# Side-chain swaps in an antibody Fv against Ubiquitin-like protein 3

The target is Ubiquitin-like protein 3: MSSNVPADMINLRLILVSGKTKEFLFSPNDSASDIAKHVYDNWPMDWEEEQVSSPNILRLIYQGRFLHGNVTLGALKLPFGKTTVMHLVARETLPEPNSQGQRNREKTGESNCCVIL

The starting Fv, numbered sequentially along each chain: VH: DVQLQESGPSLVKPSQTLSLTCSVTGDVRNILLWSWIRKFPGNRLEYMGYVLIDGETYYNPSLKSRISITRDTSKNQYYLDLNSVTTEDTATYYCANTIYDYWGQGTLVTVSA VL: DIVLTQSPATLSVTPGNSVSLSCRASQSISSSAHWYQQKSHESPRLLIKYASELESGIPSRFSGSGSGTDFTLSINSVETEDFGMYFCQQNRGRPFTFGGGTKLEIK

In silico complex, binder last:
């Protein structure tokens, strides 16, 4: 029963790739970046194997989409007093700033940092 | 509400590539990944790997040089390719999401000459 | 790899009696042990998650306990539909692994 969530808070059930799950309470003013930082600072003990080196590696997924760090829970219009499911993943490479998705194909140029000539 | 169905050949010759399709129907908006799991004769289960919604993959190290898991999100289809099969790859193959306990019916693939 | 050892391999029981199935992990998996049932010609079905949490829709005669390395699935008053294979599974670390299974059969 999710009805025991405070009426002015949003309960997020965060699910890892492994399936491990933990619930956290947030306000509508919390951004995806705020949530990542809070979860990083309050890392559950049973998530030890998923521990990351920085909150910046953590990304939230809601309804199949990565959330931009600046998106607030209020902007998503999530219901108060109810539980919302999101996924939490580790991304060691920072996402591109201009897109939530990936490009359809990579363009290779001389600026590719991995080419040693 | 979410249904999975495996399809593909039931018989594959040694050294060939085993290719299977998982067709998914229902509301998949909260699904992060799709995985392949196989059950050998003798009831041993092996988690083979998964593909995430953005195409990132994980493969069991026991299979890493032979396995590829891919997707076509426009068709809600997910694919397993297992290269260079031997008779030891004979198994029932499931597409699954163990987070939400979604499993296909399983498809028996026999590898024999 | 984290190895899950299930015992016994086969357990014969008369309906109405109670049984316990064992799963032992090669290293601590905390409470990240899950139990599946697989009957003949069916796909696996989740019974217990996180060692002791009964999955929705699963009869209350099923229960789980344990943490660390030793885990137990208990079935009170076994019913005829309970016969089949039982697997434990861990998601503490990749690769995710299954135990070898316990076959529950009629005595």
């Amino acid at each position: 029963m999710s009805s025991n969530v405070p009426a002015d808070m949003i309960n997020l059930r965060l699910i890892l790739v492994s399936g491990k799950t933990k619930e956290f309470l947030f306000s509508p003013n919390d951004s995806a970046s705020d949530i990542a930082k809070h979860v990083y600072d309050n890392w559950p003990m049973d998530w030890e194997e998923e521990q990351v080196s920085s909150p910046n590696i953590l990304r939230l997924i809601y309804q199949g989409r990565f959330l931009h760090g600046n998106v607030t829970l209020g902007a998503l219009k999530l219901p108060f007093g109810k539980t919302t499911v999101m996924h939490l993943v580790a991304r060691e490479t920072l996402p591109e700033p201009n897109s939530q998705g990936q490009r359809n194909r990579e363009k290779t140029g001389e600026s590719n940092c991995c080419v040693i000539l | 509400d979410v249904q999975l169905q495996e399809s593909g050949p039931s018989l594959v010759k040694p050294s060939q590539t085993l290719s299977l399709t998982c067709s998914v129907t229902g509301d998949v908006r909260n699904i992060l990944l799709w995985s392949w799991i196989r059950k050998f004769p003798g009831n041993r289960l092996e988690y083979m790997g998964y593909v995430l919604i953005d195409g990132e993959t994980y493969y069991n190290p026991s299979l890493k040089s032979r396995i590829s898991i891919t997707r076509d999100t426009s068709k809600n289809q997910y694919y397993l390719d297992l290269n260079s099969v031997t008779t030891e790859d004979t198994a029932t193959y499931y597409c699954a999401n163990t987070i939400y306990d979604y499993w296909g019916q399983g498809t028996l693939v026999t590898v024999s000459a | 790899d984290i190895v899950l050892t299930q015992s016994p391999a086969t357990l014969s029981v008369t309906p109405g009696n109670s049984v316990s199935l064992s799963c032992r992990a090669s290293q601590s998996i905390s409470s990240s042990a899950h139990w599946y049932q697989q009957k003949s010609h069916e796909s696996p079905r989740l019974l217990i998650k996180y060692a002791s949490e009964l999955e929705s829709g699963i009869p209350s005669r099923f229960s789980g306990s344990g943490s660390g390395t030793d885990f137990t699935l208990s079935i009170n008053s076994v019913e005829t539909e309970d016969f089949g294979m039982y697997f434990c599974q861990q998601n503490r670390g990749r690769p995710f692994t299954f135990g070898g299974g316990t076959k529950l059969e009629i005595k």

Every structure and binding effect described here is a computed prediction, not a measurement.

## The heavy and light loops around target Val17 to Thr21

Round 1 is heavy Leu52Arg/Tyr100Gly, and its affinity is estimated to be far lower than that of the starting design, which is the reference (the best design so far). Heavy Leu52 in CDR-H2 only grazes target Val17, and heavy Tyr100 in CDR-H3 lightly brushes target Ile15, Val85 and His87. The variant has no reliable binding pose. A charge beside a nonpolar patch or the loss of a large ring could be responsible, but the pair cannot be separated.

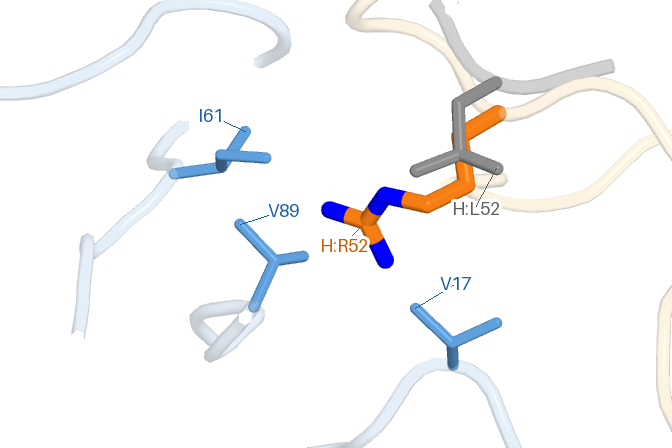
Heavy Leu52Arg laid onto the reference pose, with the old side chain gray, the new one orange, and target Val17, Ile61 and Val89 blue. Only one of the repeated predictions is pictured each time, with dashes for its possible hydrogen bonds; some don't hold up in repeat predictions, and the text doesn't count them.

In round 2, predicted affinity following heavy Leu33Ile decreases sharply. Leucine at this CDR-H1 position rests against target Val17, while isoleucine hardly reaches it. Light Tyr50 also loses its hydrogen bond to the backbone of target Thr21. Since the side chains are isomers, shape is the likely issue: isoleucine branches closer to the backbone and presents its bulk differently.

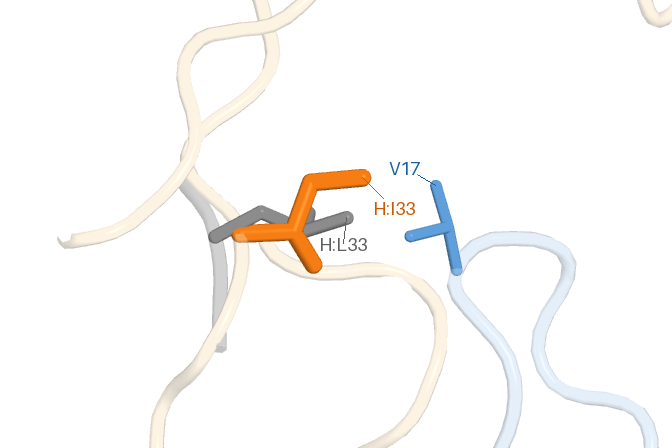
Heavy Leu33Ile beside target Val17.

What light Phe96Gln produces in round 3 is much weaker modelled binding. The CDR-L3 ring lies against target Ser18, whereas glutamine finds no lasting contact. Hydrogen bonds also disappear between light Tyr50 and the target Thr21 backbone, and between the light Arg92 backbone and target Lys20. A flexible amide probably cannot supply the broad, rigid surface of a ring.

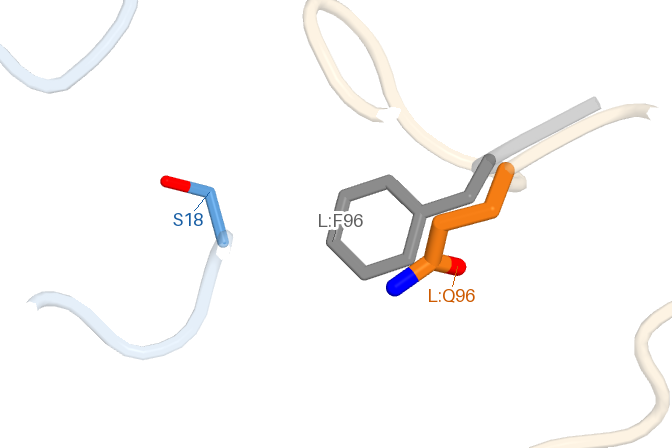
Light Phe96Gln beside target Ser18.

Quick pass on light Tyr50His, round 4: it seems binding-neutral in the prediction. This CDR-L2 tyrosine leans on target Lys20 and hydrogen-bonds to the target backbone at Gly19, Lys20 and Thr21. The shorter histidine only skims those residues, which suggests that the tyrosine's bonds add little net benefit, perhaps because water can replace them. The starting design remains the reference.

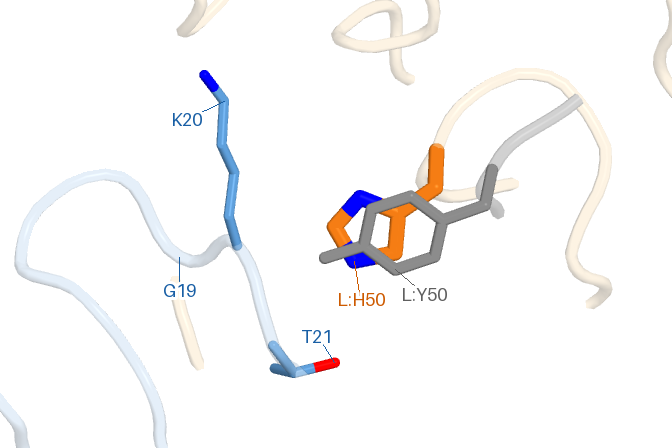
Light Tyr50His with target Gly19, Lys20 and Thr21.

Round 5 combines heavy Leu33Val with light Pro95Asn, and affinity is estimated to be far below the reference. Valine keeps the packing against target Val17, and light position 95 has no stable target contact before or after. Yet the binder shifts, and light Tyr50 loses its bond to the target Thr21 backbone. Valine branches early, as isoleucine does, and removing proline may loosen CDR-L3. Either could contribute.

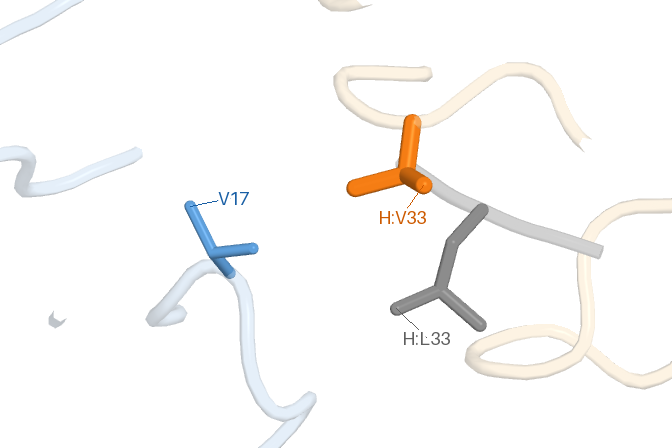
Heavy Leu33Val beside target Val17.

## The heavy loops over the target's strands

In round 6, computed affinity following heavy Asn30Ile/Ile99Lys falls steeply. In the reference, the heavy Asn30 backbone hydrogen-bonds to target His87, and heavy Ile99 sits against target Ile15 and Gly19. The variant cannot be placed on the target with confidence. Burying lysine's charge in that nonpolar setting is a plausible cost, though the swap at heavy position 30 may share the blame.

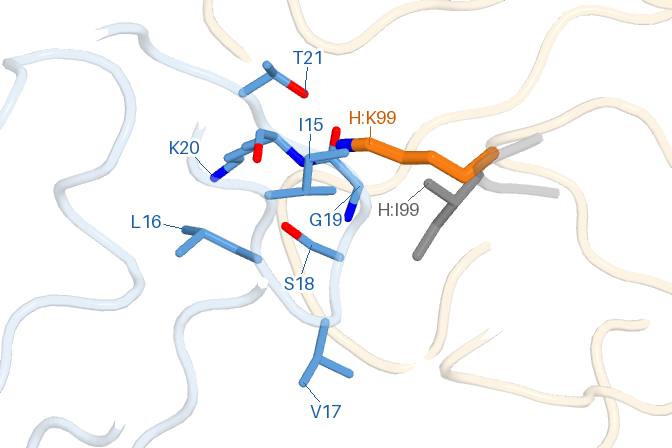
Heavy Ile99Lys laid onto the reference pose, with the target stretch from Ile15 to Thr21.

What heavy Leu32Arg/Asp54Asn produces in round 7 is far weaker predicted binding. Heavy Leu32 nestles among target Val17, His87 and Val89, while heavy Asp54 touches target Phe66 and forms a salt bridge with target Arg91. No dependable pose emerges after the swaps. Arginine brings charge to a largely hydrophobic patch and asparagine removes a complementary charge, so both are suspects.

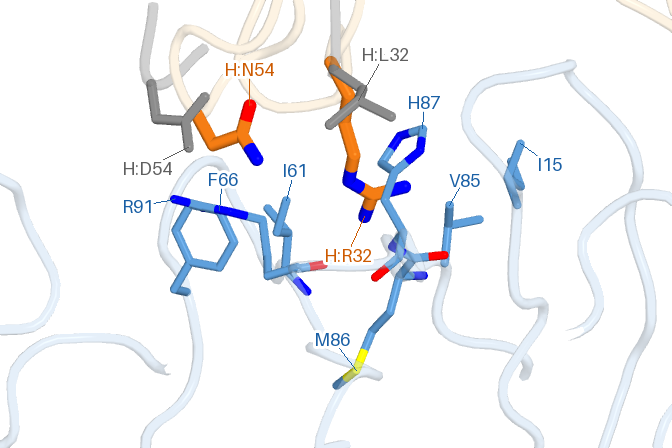
Heavy Leu32Arg/Asp54Asn laid onto the reference pose, with target residues including Phe66, His87 and Arg91.

## CDR-L3 near target Ser18 and Glu49

Quick pass on light Gly93Arg/Phe96Trp, round 8: it is predicted to help binding. Light Gly93 has no persistent contact, but arginine there lies against target Glu49 and hydrogen-bonds to it through its own backbone. Tryptophan keeps the ring contact with target Ser18 and extends it to target Val17. A larger ring and a positive residue near an acidic loop both make chemical sense, although neither is tested alone. The gain comes despite loss of the bond from light Tyr50 to target Thr21, and both swaps enter the reference.

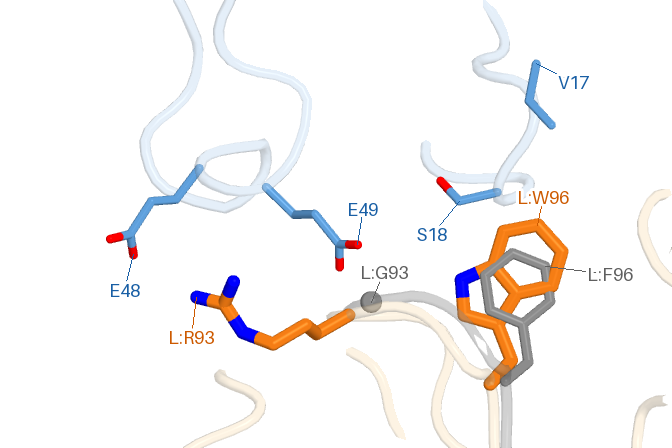
Light Gly93Arg/Phe96Trp with target Val17, Ser18, Glu48 and Glu49.

Round 9 pairs heavy Asn30Leu with light Trp96Gln, and estimated affinity is far lower than that of the new reference. Heavy Asn30 only brushes target Gln63 and His87 in this reference, whereas light Trp96 covers target Val17 and Ser18. The variant yields no trustworthy pose. Losing the ring is the likelier cause, given round 3, but an effect of the heavy swap is not excluded.

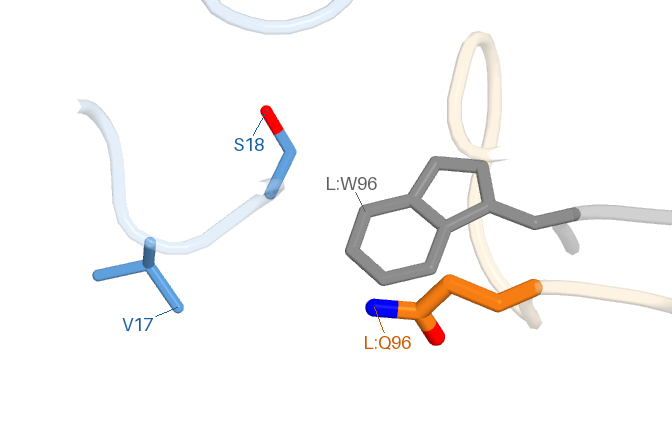
Light Trp96Gln with target Val17 and Ser18.

In round 10, expected affinity following light Ser30Gly/Asn91Asp decreases greatly. Light Asn91 hydrogen-bonds to the target Ser18 backbone; aspartate still touches that residue but lacks the amide donor. Light position 30 holds no steady contact either way. The binder moves, heavy Glu56 leaves target Arg91, and the light Arg92 backbone loses its bond to target Lys20. A poorly compensated negative charge may be the cause, possibly alongside extra flexibility from glycine.

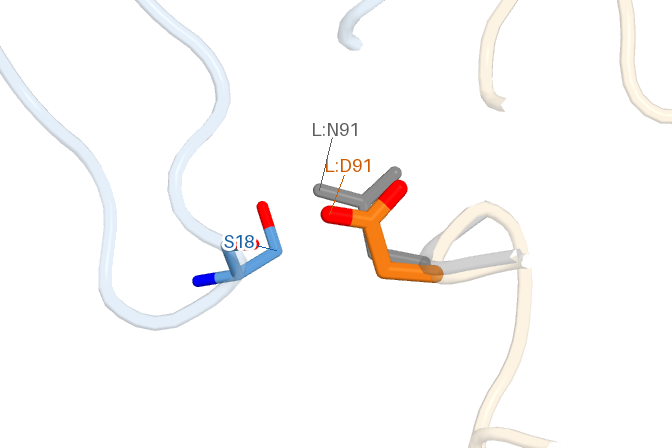
Light Asn91Asp beside target Ser18, with the old binder laid onto the new pose.

## CDR-H3 near target Ile15

What heavy Ile99Gln produces in round 11 is essentially unaltered predicted binding. Isoleucine contacts target Ile15 and Gly19. Glutamine keeps the former contact and hydrogen-bonds to target His87 and the backbone of target Leu16 and Val17, while light Tyr50 regains its bond to target Thr21. The new bonds may just repay the cost of taking an amide out of water. The reference keeps isoleucine.

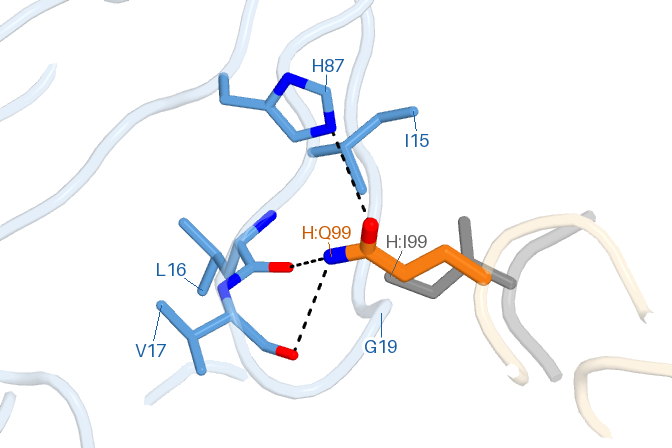
Heavy Ile99Gln with target Ile15, Leu16, Val17, Gly19 and His87.

## The light loops around target Lys20 and Asp46

Quick pass on light Ser32Phe, round 12: it seems to improve modelled binding. The small CDR-L1 serine scarcely reaches target Lys20, whereas phenylalanine presses against target Lys20 and Asp46. Hydrogen bonds appear from heavy Tyr100 to target His87 and from light Ser30 to target Asp46, although heavy Glu56 stops packing against target Arg91. The ring probably spans a gap that serine leaves open. This swap joins the reference.

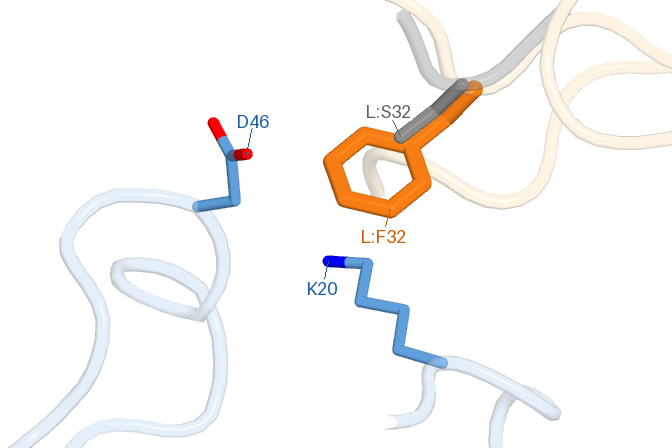
Light Ser32Phe with target Lys20 and Asp46.

In round 13, the light Asn91Tyr variant's affinity is estimated to be higher than that of the reference. It trades asparagine's bond to the target Ser18 backbone for packing against target Gly19 and Lys20. Light Arg92 gains a salt bridge with target Glu49 and no longer crowds the like charge of target Lys20. Light Tyr50 switches its hydrogen bond from target Gly19 to target Asp46, which light Ser30 releases. Ring packing and better charge pairing appear to outweigh the lost bonds, and the swap is carried forward.

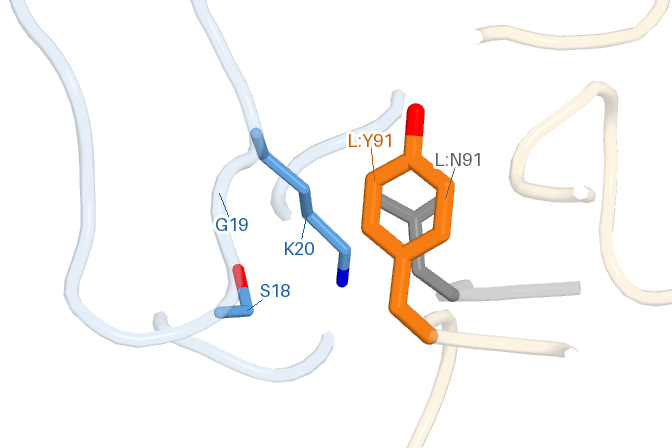
Light Asn91Tyr with target Ser18, Gly19 and Lys20.

In round 14, predicted affinity following light Tyr91Glu drops far below the reference. The ring's packing on target Gly19 and Lys20 gives way to glancing contact with target Ser18 and Lys20, without a salt bridge. The pose changes, and light Tyr50 loses its bond to target Asp46. Together with round 10, this suggests that the site suits acids poorly despite the nearby lysine.

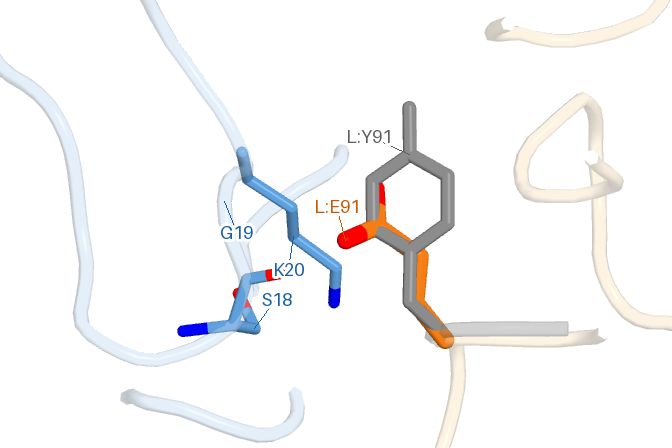
Light Tyr91Glu with target Ser18, Gly19 and Lys20.

What light Phe32Asn produces in round 15 is about the same computed binding. Asparagine replaces packing against target Lys20 and Asp46 with a hydrogen bond to that aspartate. Light Tyr50 now rests against target Asp46 instead of bonding to it, and light Tyr91 loses its packing on target Gly19. Light Arg92 bonds to the target Asp46 backbone, but gives up its salt bridge with target Glu49 and again approaches target Lys20. These exchanges seem to cancel, and phenylalanine stays.

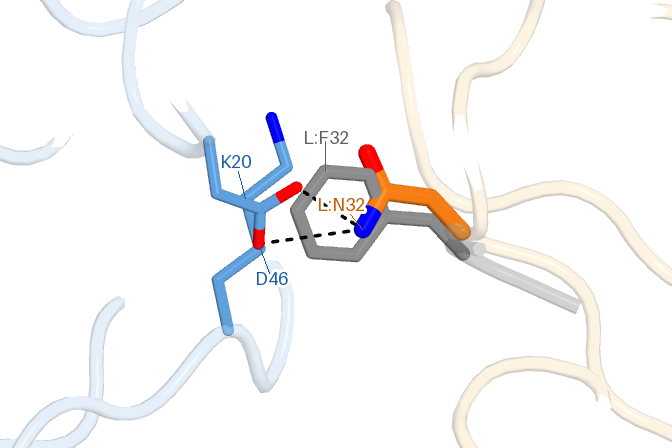
Light Phe32Asn with target Lys20 and Asp46.

## The whole interface

The best design is the round 13 variant, carrying light Ser32Phe/Asn91Tyr/Gly93Arg/Phe96Trp with an unchanged heavy chain. It is predicted to bind far better than the start, and its interface is modelled with confidence.

Its sequence: VH: DVQLQESGPSLVKPSQTLSLTCSVTGDVRNILLWSWIRKFPGNRLEYMGYVLIDGETYYNPSLKSRISITRDTSKNQYYLDLNSVTTEDTATYYCANTIYDYWGQGTLVTVSA VL: DIVLTQSPATLSVTPGNSVSLSCRASQSISSFAHWYQQKSHESPRLLIKYASELESGIPSRFSGSGSGTDFTLSINSVETEDFGMYFCQQYRRRPWTFGGGTKLEIK

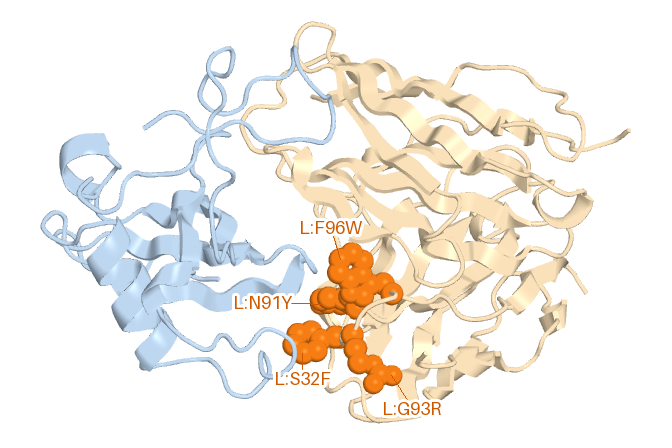
The final complex, with the target pale blue, the binder pale orange and the side chains that differ from the start as orange spheres.

On the heavy chain, the predictions favor keeping the nonpolar contacts with the target: Leu32 on target Val17, His87 and Val89, and Leu33 on target Val17, where even isoleucine fares badly. Heavy position 99 accepts isoleucine or a hydrogen-bonded glutamine. Heavy Asp54 and Glu56 pair with target Arg91, though no swap isolates their value. Heavy Arg29, Tyr50 and Ile53 also contact the target but are untested.

On the light chain, they favor aromatic rings at positions 91 and 96, covering target Val17 to Lys20. Light position 32 does well with a side chain that reaches target Asp46, by packing or by hydrogen bonding. Light Arg92 and Arg93 complement the target's acidic loop at Glu48 and Glu49, although light Arg93 and Trp96 show their benefit only as a pair. Light Tyr50 tolerates histidine, at least in the starting design.

The predictions argue against acids at light position 91, glutamine at light position 96 and early-branching side chains at heavy position 33. Positive charges at heavy positions 32, 52 and 99 also look risky, with the caution that each is seen only alongside another swap.